Mutating a nanobody against a TIGR02301 family protein

The target is a TIGR02301 family protein from Paradevosia shaoguanensis.

Target sequence: MSYPARAVDPLYQPQMERLAEIMGSLYFLEPLCKAGGVDWRAQMEGLISADEPDEDRRQRLAGAFNSGYTSFSRLYQTCTPSASEALTRLLVEAEKTARDVHSRYAE

Starting nanobody, numbered sequentially along the chain: QVQLVESGGGLVQAGGSLRLSCGASGTISNINEMGWYRQASGKQRELVASINNNGTTNYADSVKGRFTISRDNAKNTVYLQMNSLKPEDTAVYYCKAFLLTRGSWSDYWGQGTQVTVSS

This is the structural model for those sequences.
């Protein structure tokens, strides 16, 4: 593209948005279930810093994180078995999605 | 904008107690989480305790059982009760507010209050 308009997303943008959403959900769930020591907010900030997105992409990534956080905060007030199960599934999905982002970044 | 004002720091003997307060003012309706961080001389700033709007708390392992965070939502104030203080708790303690907004998030920090625990 000779004129890289702000509308052209990297191939990995959808996966990165999903990863951001998962990180937001984990940021809520891990303290709720007293699991993990990962600072998912710091991980998200590191991801943004490394990717250096334009403002539109950054806003979508931050929005995805916030959506993941707020939707789980509305569903769970305590660490129910369902919340714990979601935590486990999201950790697995985060790993897979991070690998997918890395693979597409190299393209 | 959110402004955070800490109070309650000072000098205390090992085994003693202190209570830190942090009051938030400004556009405070969107604060999702408040907490305390500390920075000892020559070290990086670290989380001490946090509390979100659901009342969920998070504590650093080094302070569990000794420190208690609480929040008075009516006054938009967060407190840190610090019991059984040790010399290694000596640090500048910072209040933080975390806000989630559509398409963004913001951290606001207080200026910090010194806590010194003498042996």
């Amino acid at each position: 593209m000779s004129y890289p308009a702000r509308a052209v997303d990297p191939l990995y943008q959808p996966q990165m948005e999903r990863l951001a959403e998962i990180m937001g959900s984990l940021y809520f769930l891990e303290p709720l279930c007293k699991a993990g020591g990962v600072d998912w907010r710091a991980q998200m900030e590191g991801l943004i810093s490394a990717d250096e997105p334009d403002e539109d992409r950054r806003q979508r990534l931050a929005g995805a994180f916030n959506s993941g956080y707020t939707s789980f905060s509305r569903l769970y007030q305590t660490c129910t078995p369902s919340a714990s199960e979601a935590l486990t599934r999201l950790l697995v999905e985060a790993e897979k999605t991070a690998r997918d982002v890395h693979s597409r970044y190299a393209e | 904008q959110v402004q955070l004002v800490e109070s309650g720091g000072g000098l205390v003997q090992a085994g003693g107690s202190l209570r830190l307060s942090c009051g938030a003012s400004g556009t405070i309706s969107n604060i999702n989480e408040m907490g305390w961080y500390r920075q000892a001389s020559g070290k990086q700033r670290e989380l001490v305790a946090s509390i979100n709007n659901n009342g969920t708390t998070n504590y650093a392992d080094s302070v569990k059982g000794r420190f208690t965070i609480s929040r008075d939502n009516a006054k938009n104030t967060v407190y840190l009760q610090m019991n059984s203080l040790k010399p290694e708790d000596t640090a500048v303690y910072y209040c933080k507010a975390f806000l989630l907004t559509r398409g963004s998030w913001s951290d606001y920090w207080g200026q910090g209050t010194q806590v010194t625990v003498s042996s």

All structures and binding effects described here come from computational prediction, not from laboratory measurement.

What does N32I+N52Q+T56S+L100F do to the starting binder? It is predicted to improve binding greatly. In CDR1, I32 rests against target Y69, which asparagine only grazed. In CDR2, the longer Q52 forms hydrogen bonds to target Y69 and the Y27 backbone, while S56 keeps threonine's contact with target P31 but gives up L32. In CDR3, F100 adds target F65 to the N66 and Y69 that leucine covered.

Elsewhere, binder N54 loses its hydrogen bonds to the target backbone at S73 and Y76, and binder W105 trades target R41 for E45. Better enclosure of the target's Y69 ring plausibly outweighs the losses, though no single mutation can be credited. This mutant becomes the incumbent, the best design so far and the base for further mutations.

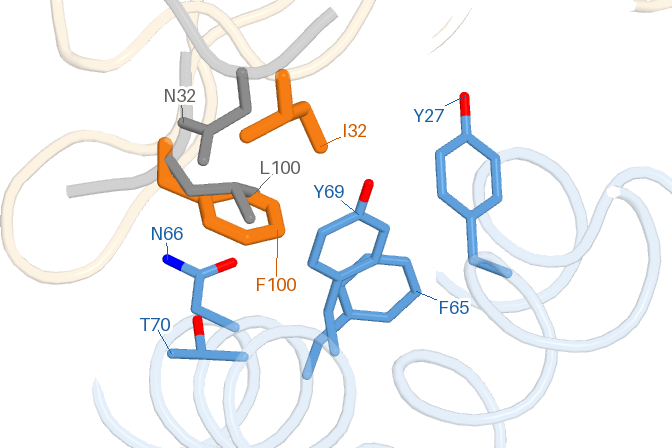
L100F and N32I beside target F65, N66 and Y69, with old side chains gray, new ones orange and target residues blue. Throughout, dashed lines are the polar contacts of just the one model drawn; the description keeps to bonds found in a majority of the models.

How does the incumbent respond to N30S+Q52F+S56G+T101R? Predicted binding is sharply reduced, and the mutant cannot be placed reliably on the target. Phenylalanine cannot make the side-chain hydrogen bonds of Q52, and glycine leaves no side chain to meet target P31. Those CDR2 losses seem likelier causes than the changes at N30 and T101, which had little or no target contact.

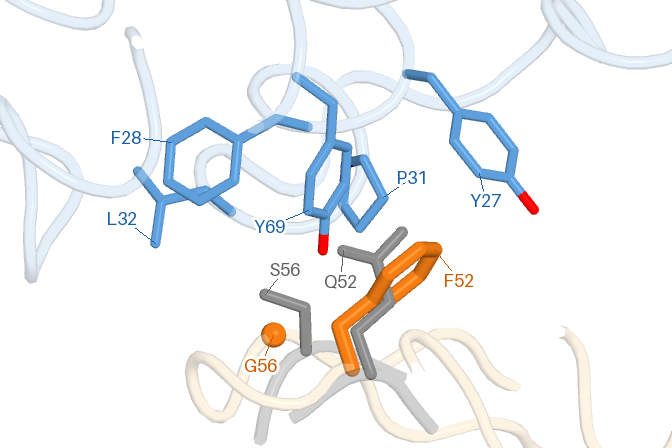
Q52F and S56G near target Y27, P31 and Y69.

What about E33M+F100N+W105P+D107E? This mutant is expected to be a far weaker binder, with no dependable pose. In the incumbent, E33 of CDR1 hydrogen-bonds to target Y27, and D107 of CDR3 forms a salt bridge with target R41. Binder W105 lies against target M44, E45, I48, A62 and F65 and hydrogen-bonds to N66. Removing its ring along with that of F100 probably strips away much of CDR3's packing, and proline may also distort the loop.

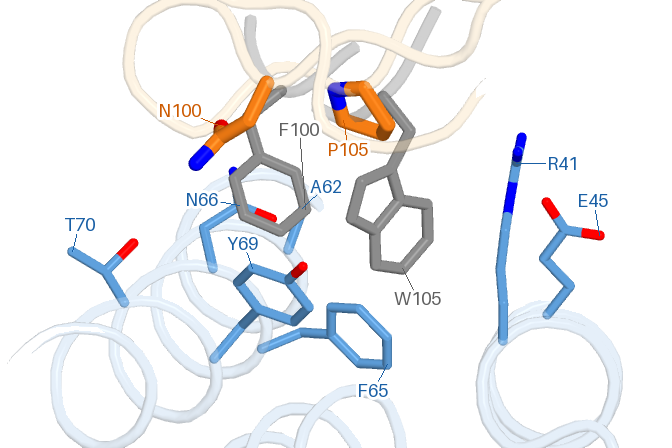
W105P and F100N laid onto the incumbent's pose, near target E45, A62, F65, N66 and Y69.

Where does N30S+L99E lead? Predicted binding is essentially unchanged, and the mutations are not kept. Neither position 30 in CDR1 nor 99 in CDR3 contacts the target consistently, before or after. That may explain why even a new charge is accommodated between the binder's interface residues F98 and F100.

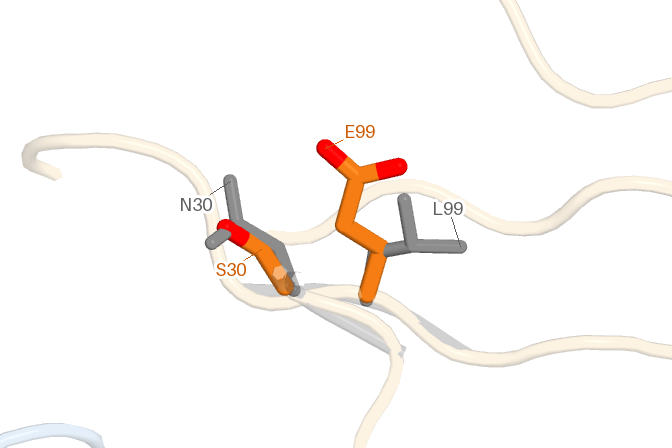
N30S and L99E, with no target residue close enough to draw.

How does N54L+K96E+F98W+F100E fare? It is predicted to bind more weakly, so the incumbent stays. Binder L54 makes firmer contact with target F28 and reaches S73, and E96 turns a like-charge encounter with target R41 into a salt bridge. However, W98 keeps target R41 but loses Y27, and E100 abandons the target patch of F65, N66 and Y69.

The pose also shifts. Binder E33 leaves its hydrogen bond with target Y27 to pair with R41, binder S104 loses its backbone bond to target N66, and binder W105 loses target M44. The new contacts apparently fail to repay the lost packing and hydrogen bonds.

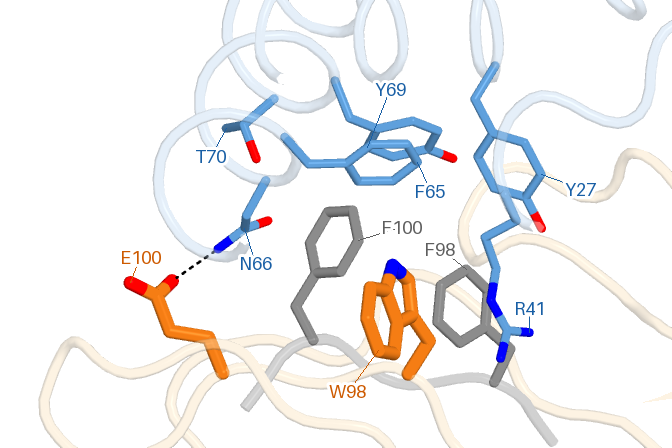
F98W and F100E among target Y27, R41, F65, N66 and Y69.

What follows from Q52E+S56T+F100V+T101N? The combination is predicted to be severely damaging, and no trustworthy complex emerges. Glutamate has glutamine's shape but cannot donate a hydrogen bond to a backbone carbonyl, the likely role of Q52 at target Y27. Valine may also be too short to cover the target surface beneath F100.

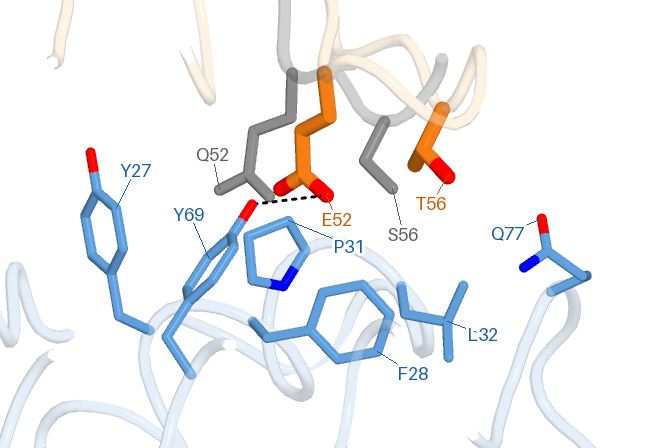
Q52E and S56T beside target Y27, P31 and Y69.

And Q52L+W105A? This pair is predicted to impair binding heavily, leaving the binder's position uncertain. Leucine lacks the amide that bonds to target Y27 and Y69, and alanine cannot span the largely hydrophobic surface around target M44, I48 and F65. Either loss could be responsible.

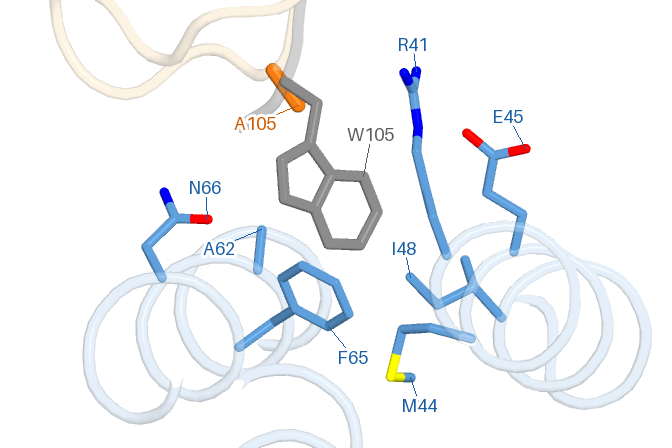
W105A laid onto the incumbent's pose, facing target M44, I48, A62 and F65.

What is the effect of N54Q+F98V+F100L+S104G? A much weaker binder is expected, with no well-defined pose. Binder F98 had rested on target Y27 and R41, and F100 on target F65, N66 and Y69. Their replacements remain hydrophobic, so ring size and flatness may matter, although the mutations at 54 and 104 cloud that inference.

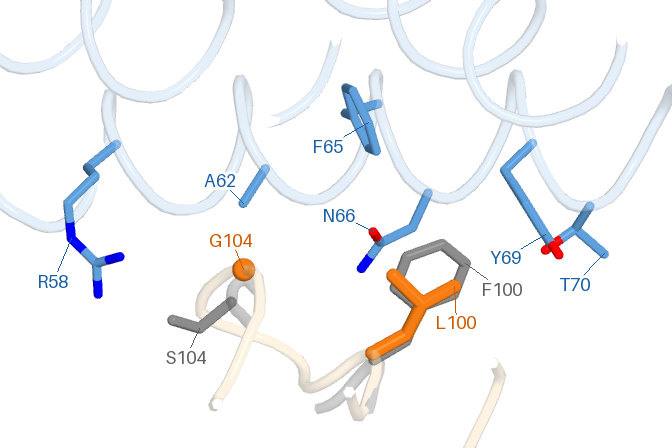
F100L and S104G near target A62, F65, N66 and Y69.

How does E33Y+Q52F+F98W+W105T compare with the incumbent? Its predicted binding is greatly reduced. The binder is modelled on another site, with Y33 hydrogen-bonding to target E95, F52 on target L91 and V92, W98 on target A94 and E95, and T105 on target R99. All the replaced residues served the original interface, so the move probably reflects a lost fit there.

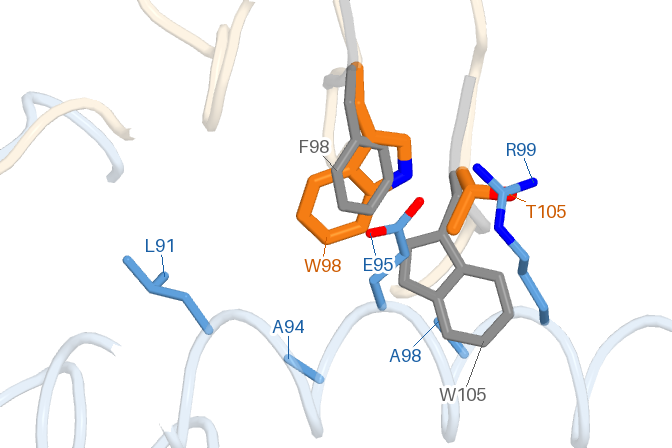
W105T and F98W near target A94, E95 and R99, with the incumbent laid onto the mutant's pose.

What happens with Q52R+S56T+F100L+S104G? The mutant is predicted to bind far more weakly and finds no convincing placement. Arginine brings extra length and charge where Q52 fitted between target Y27 and Y69, while positions 56 and 100 revert to their starting residues. Glycine could still make the backbone bond from position 104 to target N66, but may loosen CDR3.

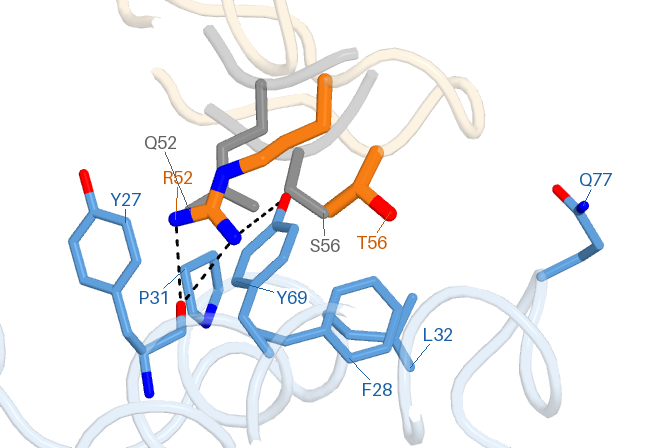
Q52R and S56T alongside target Y27, F28, P31 and Y69.

What does E33D+Q52L+S104I+D107E bring? It is predicted to be highly damaging. In a different pose, binder D33 and E107 pair with target R58, replacing their predecessors' links to target Y27 and R41. Binder E107 also approaches the like-charged target E55, while L52 meets target E52. Both acidic swaps preserve charge, so their reach may matter, but losing the Q52 amide could equally explain the result.

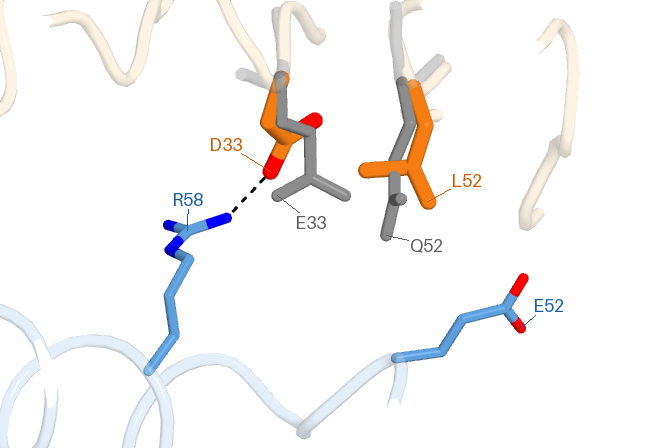
Q52L and E33D near target E52 and R58, with the incumbent laid onto the mutant's pose.

How about S104E+D107R, both in CDR3? Predicted binding is reduced steeply, and the pose is unresolved. Arginine at 107 would face target R41 with a positive charge where aspartate made a salt bridge. Repulsion is a reasonable explanation, though the bulkier E104 might also disturb the backbone bond to target N66.

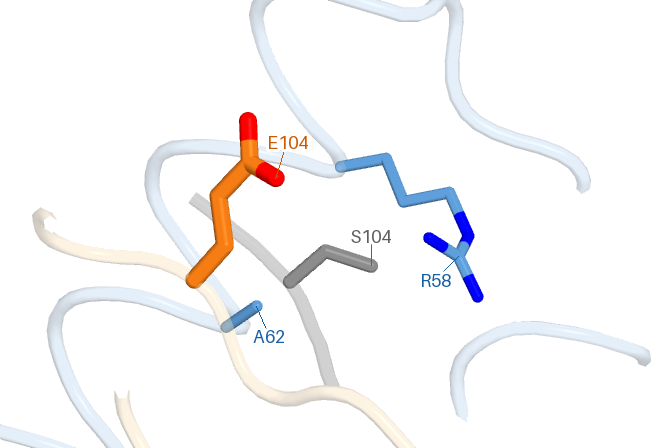
S104E laid onto the incumbent's pose, near target R58 and A62.

What comes of I32W+Q52V+W105L+D107Y? This is expected to be a far weaker binder, without a reliable docking position. It removes the side chains that hydrogen-bond to target Y69 and N66, along with the acid that pairs with target R41. Any extra surface that W32 offers target Y69 apparently cannot compensate.

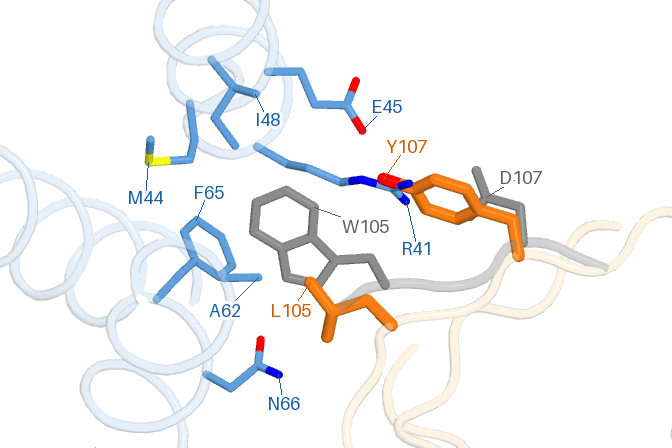
W105L and D107Y laid onto the incumbent's pose, beside target R41, M44, I48 and F65.

Where does Q52L+T101R leave the binder? It is predicted to bind much more weakly. The pose changes, with L52 against target E52 instead of Y27 and Y69, and R101 making no lasting contact. Since T101 only brushed target N66, losing glutamine's hydrogen bonds is the likelier cause.

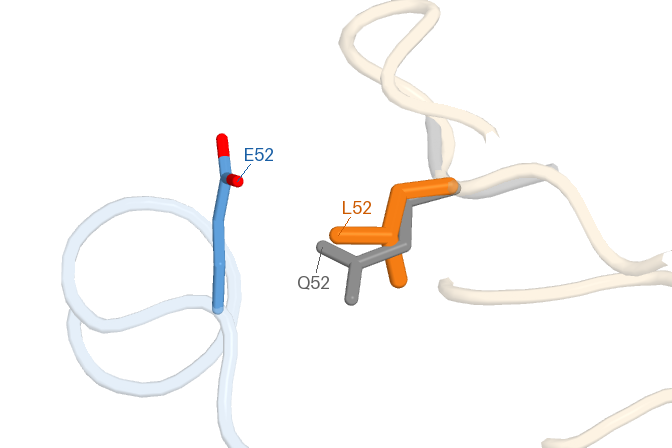
Q52L near target E52, with the incumbent laid onto the mutant's pose.

How does Q52M+S56W+F100L+G103Q turn out? It is predicted to impair binding severely, and no credible pose results. Methionine has roughly glutamine's reach but lacks its amide. The mutant also adds bulk where S56 met target P31 and where G103 of CDR3 skimmed target R58, Q59 and A62, so crowding may contribute.

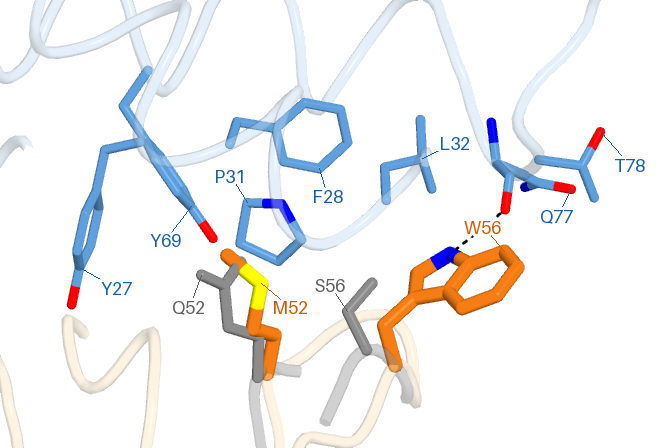
Q52M and S56W near target Y27, P31, L32 and Y69.

What if the binder carries S56F+F100S+G103Q+W105V? Predicted binding is drastically reduced, with the placement left in doubt. Q52 is intact, but CDR3 loses the rings that covered target F65 and N66. Glutamine at 52 thus seems insufficient when that packing is removed and positions 56 and 103 are enlarged.

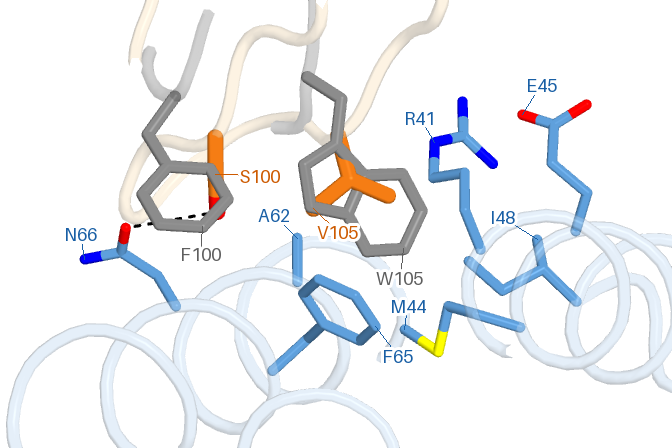
W105V and F100S facing target M44, I48, F65 and N66.

What does N30S+Q52R+S56T+F100L do? It is expected to make a much weaker binder. The site is retained, and R52 hydrogen-bonds to both the backbone and side chain of target Y27, but lets go of Y69. Binder L100 loses target F65, T56 keeps target P31, and binder D107 comes near the like-charged target E45. Bonding to target Y27 may be a poor substitute for bridging it to Y69, though the lost ring at 100 could matter as much.

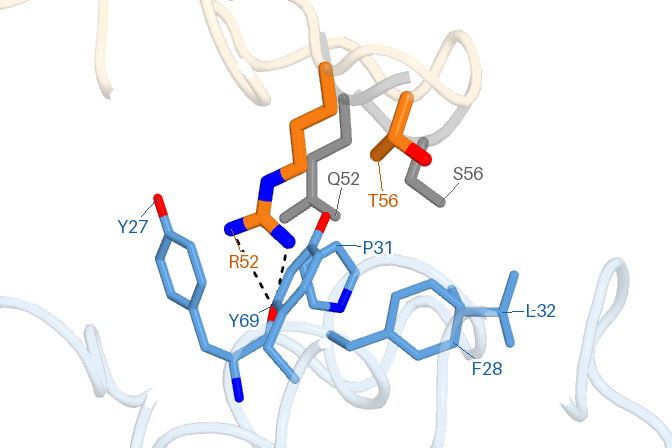
Q52R and S56T with target Y27, P31 and Y69.

And how does N54S+T101R fare? It is predicted to bind more tightly and becomes the incumbent. In CDR2, S54 only grazes target F28, whereas asparagine also brushed L32. In CDR3, R101 makes a backbone hydrogen bond to target N66, which threonine touched lightly. Because the bond uses the backbone, a subtle loop adjustment is plausible, but the contacts show no role for the arginine side chain and neither mutation is isolated. The result also supports blaming Q52L for the outcome of Q52L+T101R.

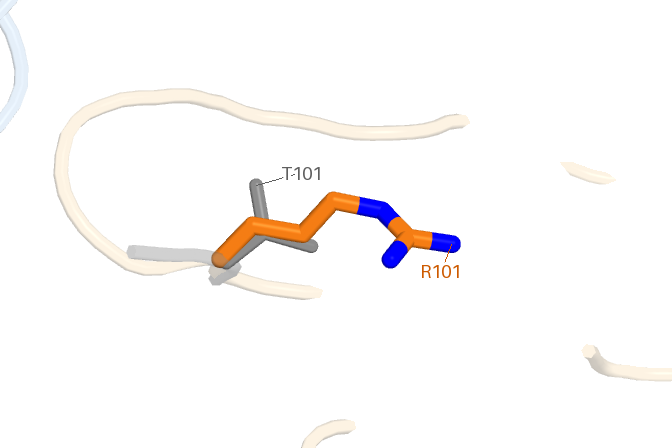
T101R, with no target residue close enough to draw.

The best design overall carries N32I+N52Q+N54S+T56S+L100F+T101R. Its interface is confidently modelled, and it is predicted to bind far more tightly than the starting nanobody.

Final sequence: QVQLVESGGGLVQAGGSLRLSCGASGTISNIIEMGWYRQASGKQRELVASIQNSGSTNYADSVKGRFTISRDNAKNTVYLQMNSLKPEDTAVYYCKAFLFRRGSWSDYWGQGTQVTVSS

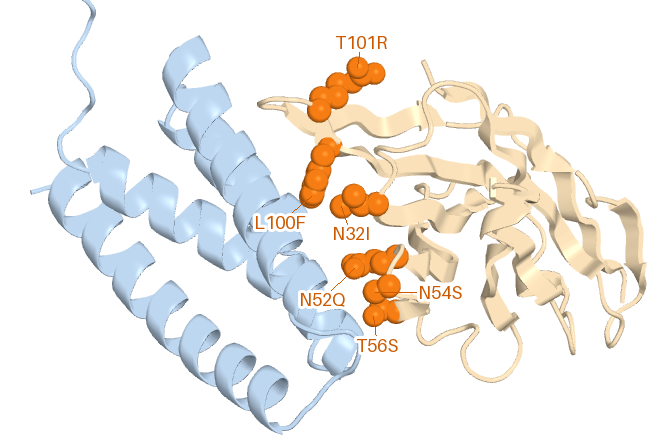
The final complex, with the target pale blue, the binder pale orange and side chains that differ from the start as orange spheres.

On this helical target surface, the predictions favor an aromatic CDR3: F98 against target Y27 and R41, F100 over target F65, N66 and Y69, and W105 across target M44, E45, I48, A62 and F65. They favor glutamine at binder position 52, linking the target's Y27 backbone to Y69, with hydrophobic I32 beside that same Y69 ring. Acids at binder positions 33 and 107 serve target Y27 and R41 respectively, and the backbones of binder R101 and S104 engage target N66. Small residues at binder positions 54, 56 and 103 suit the edges, while 30 and 99 appear open to change.

The predictions disfavor combinations that replace Q52, shrink the CDR3 aromatics or reverse the charge of D107, and they do not reward a new salt bridge bought at the cost of established packing. Because every mutant combines mutations, each of these position-by-position preferences remains an inference.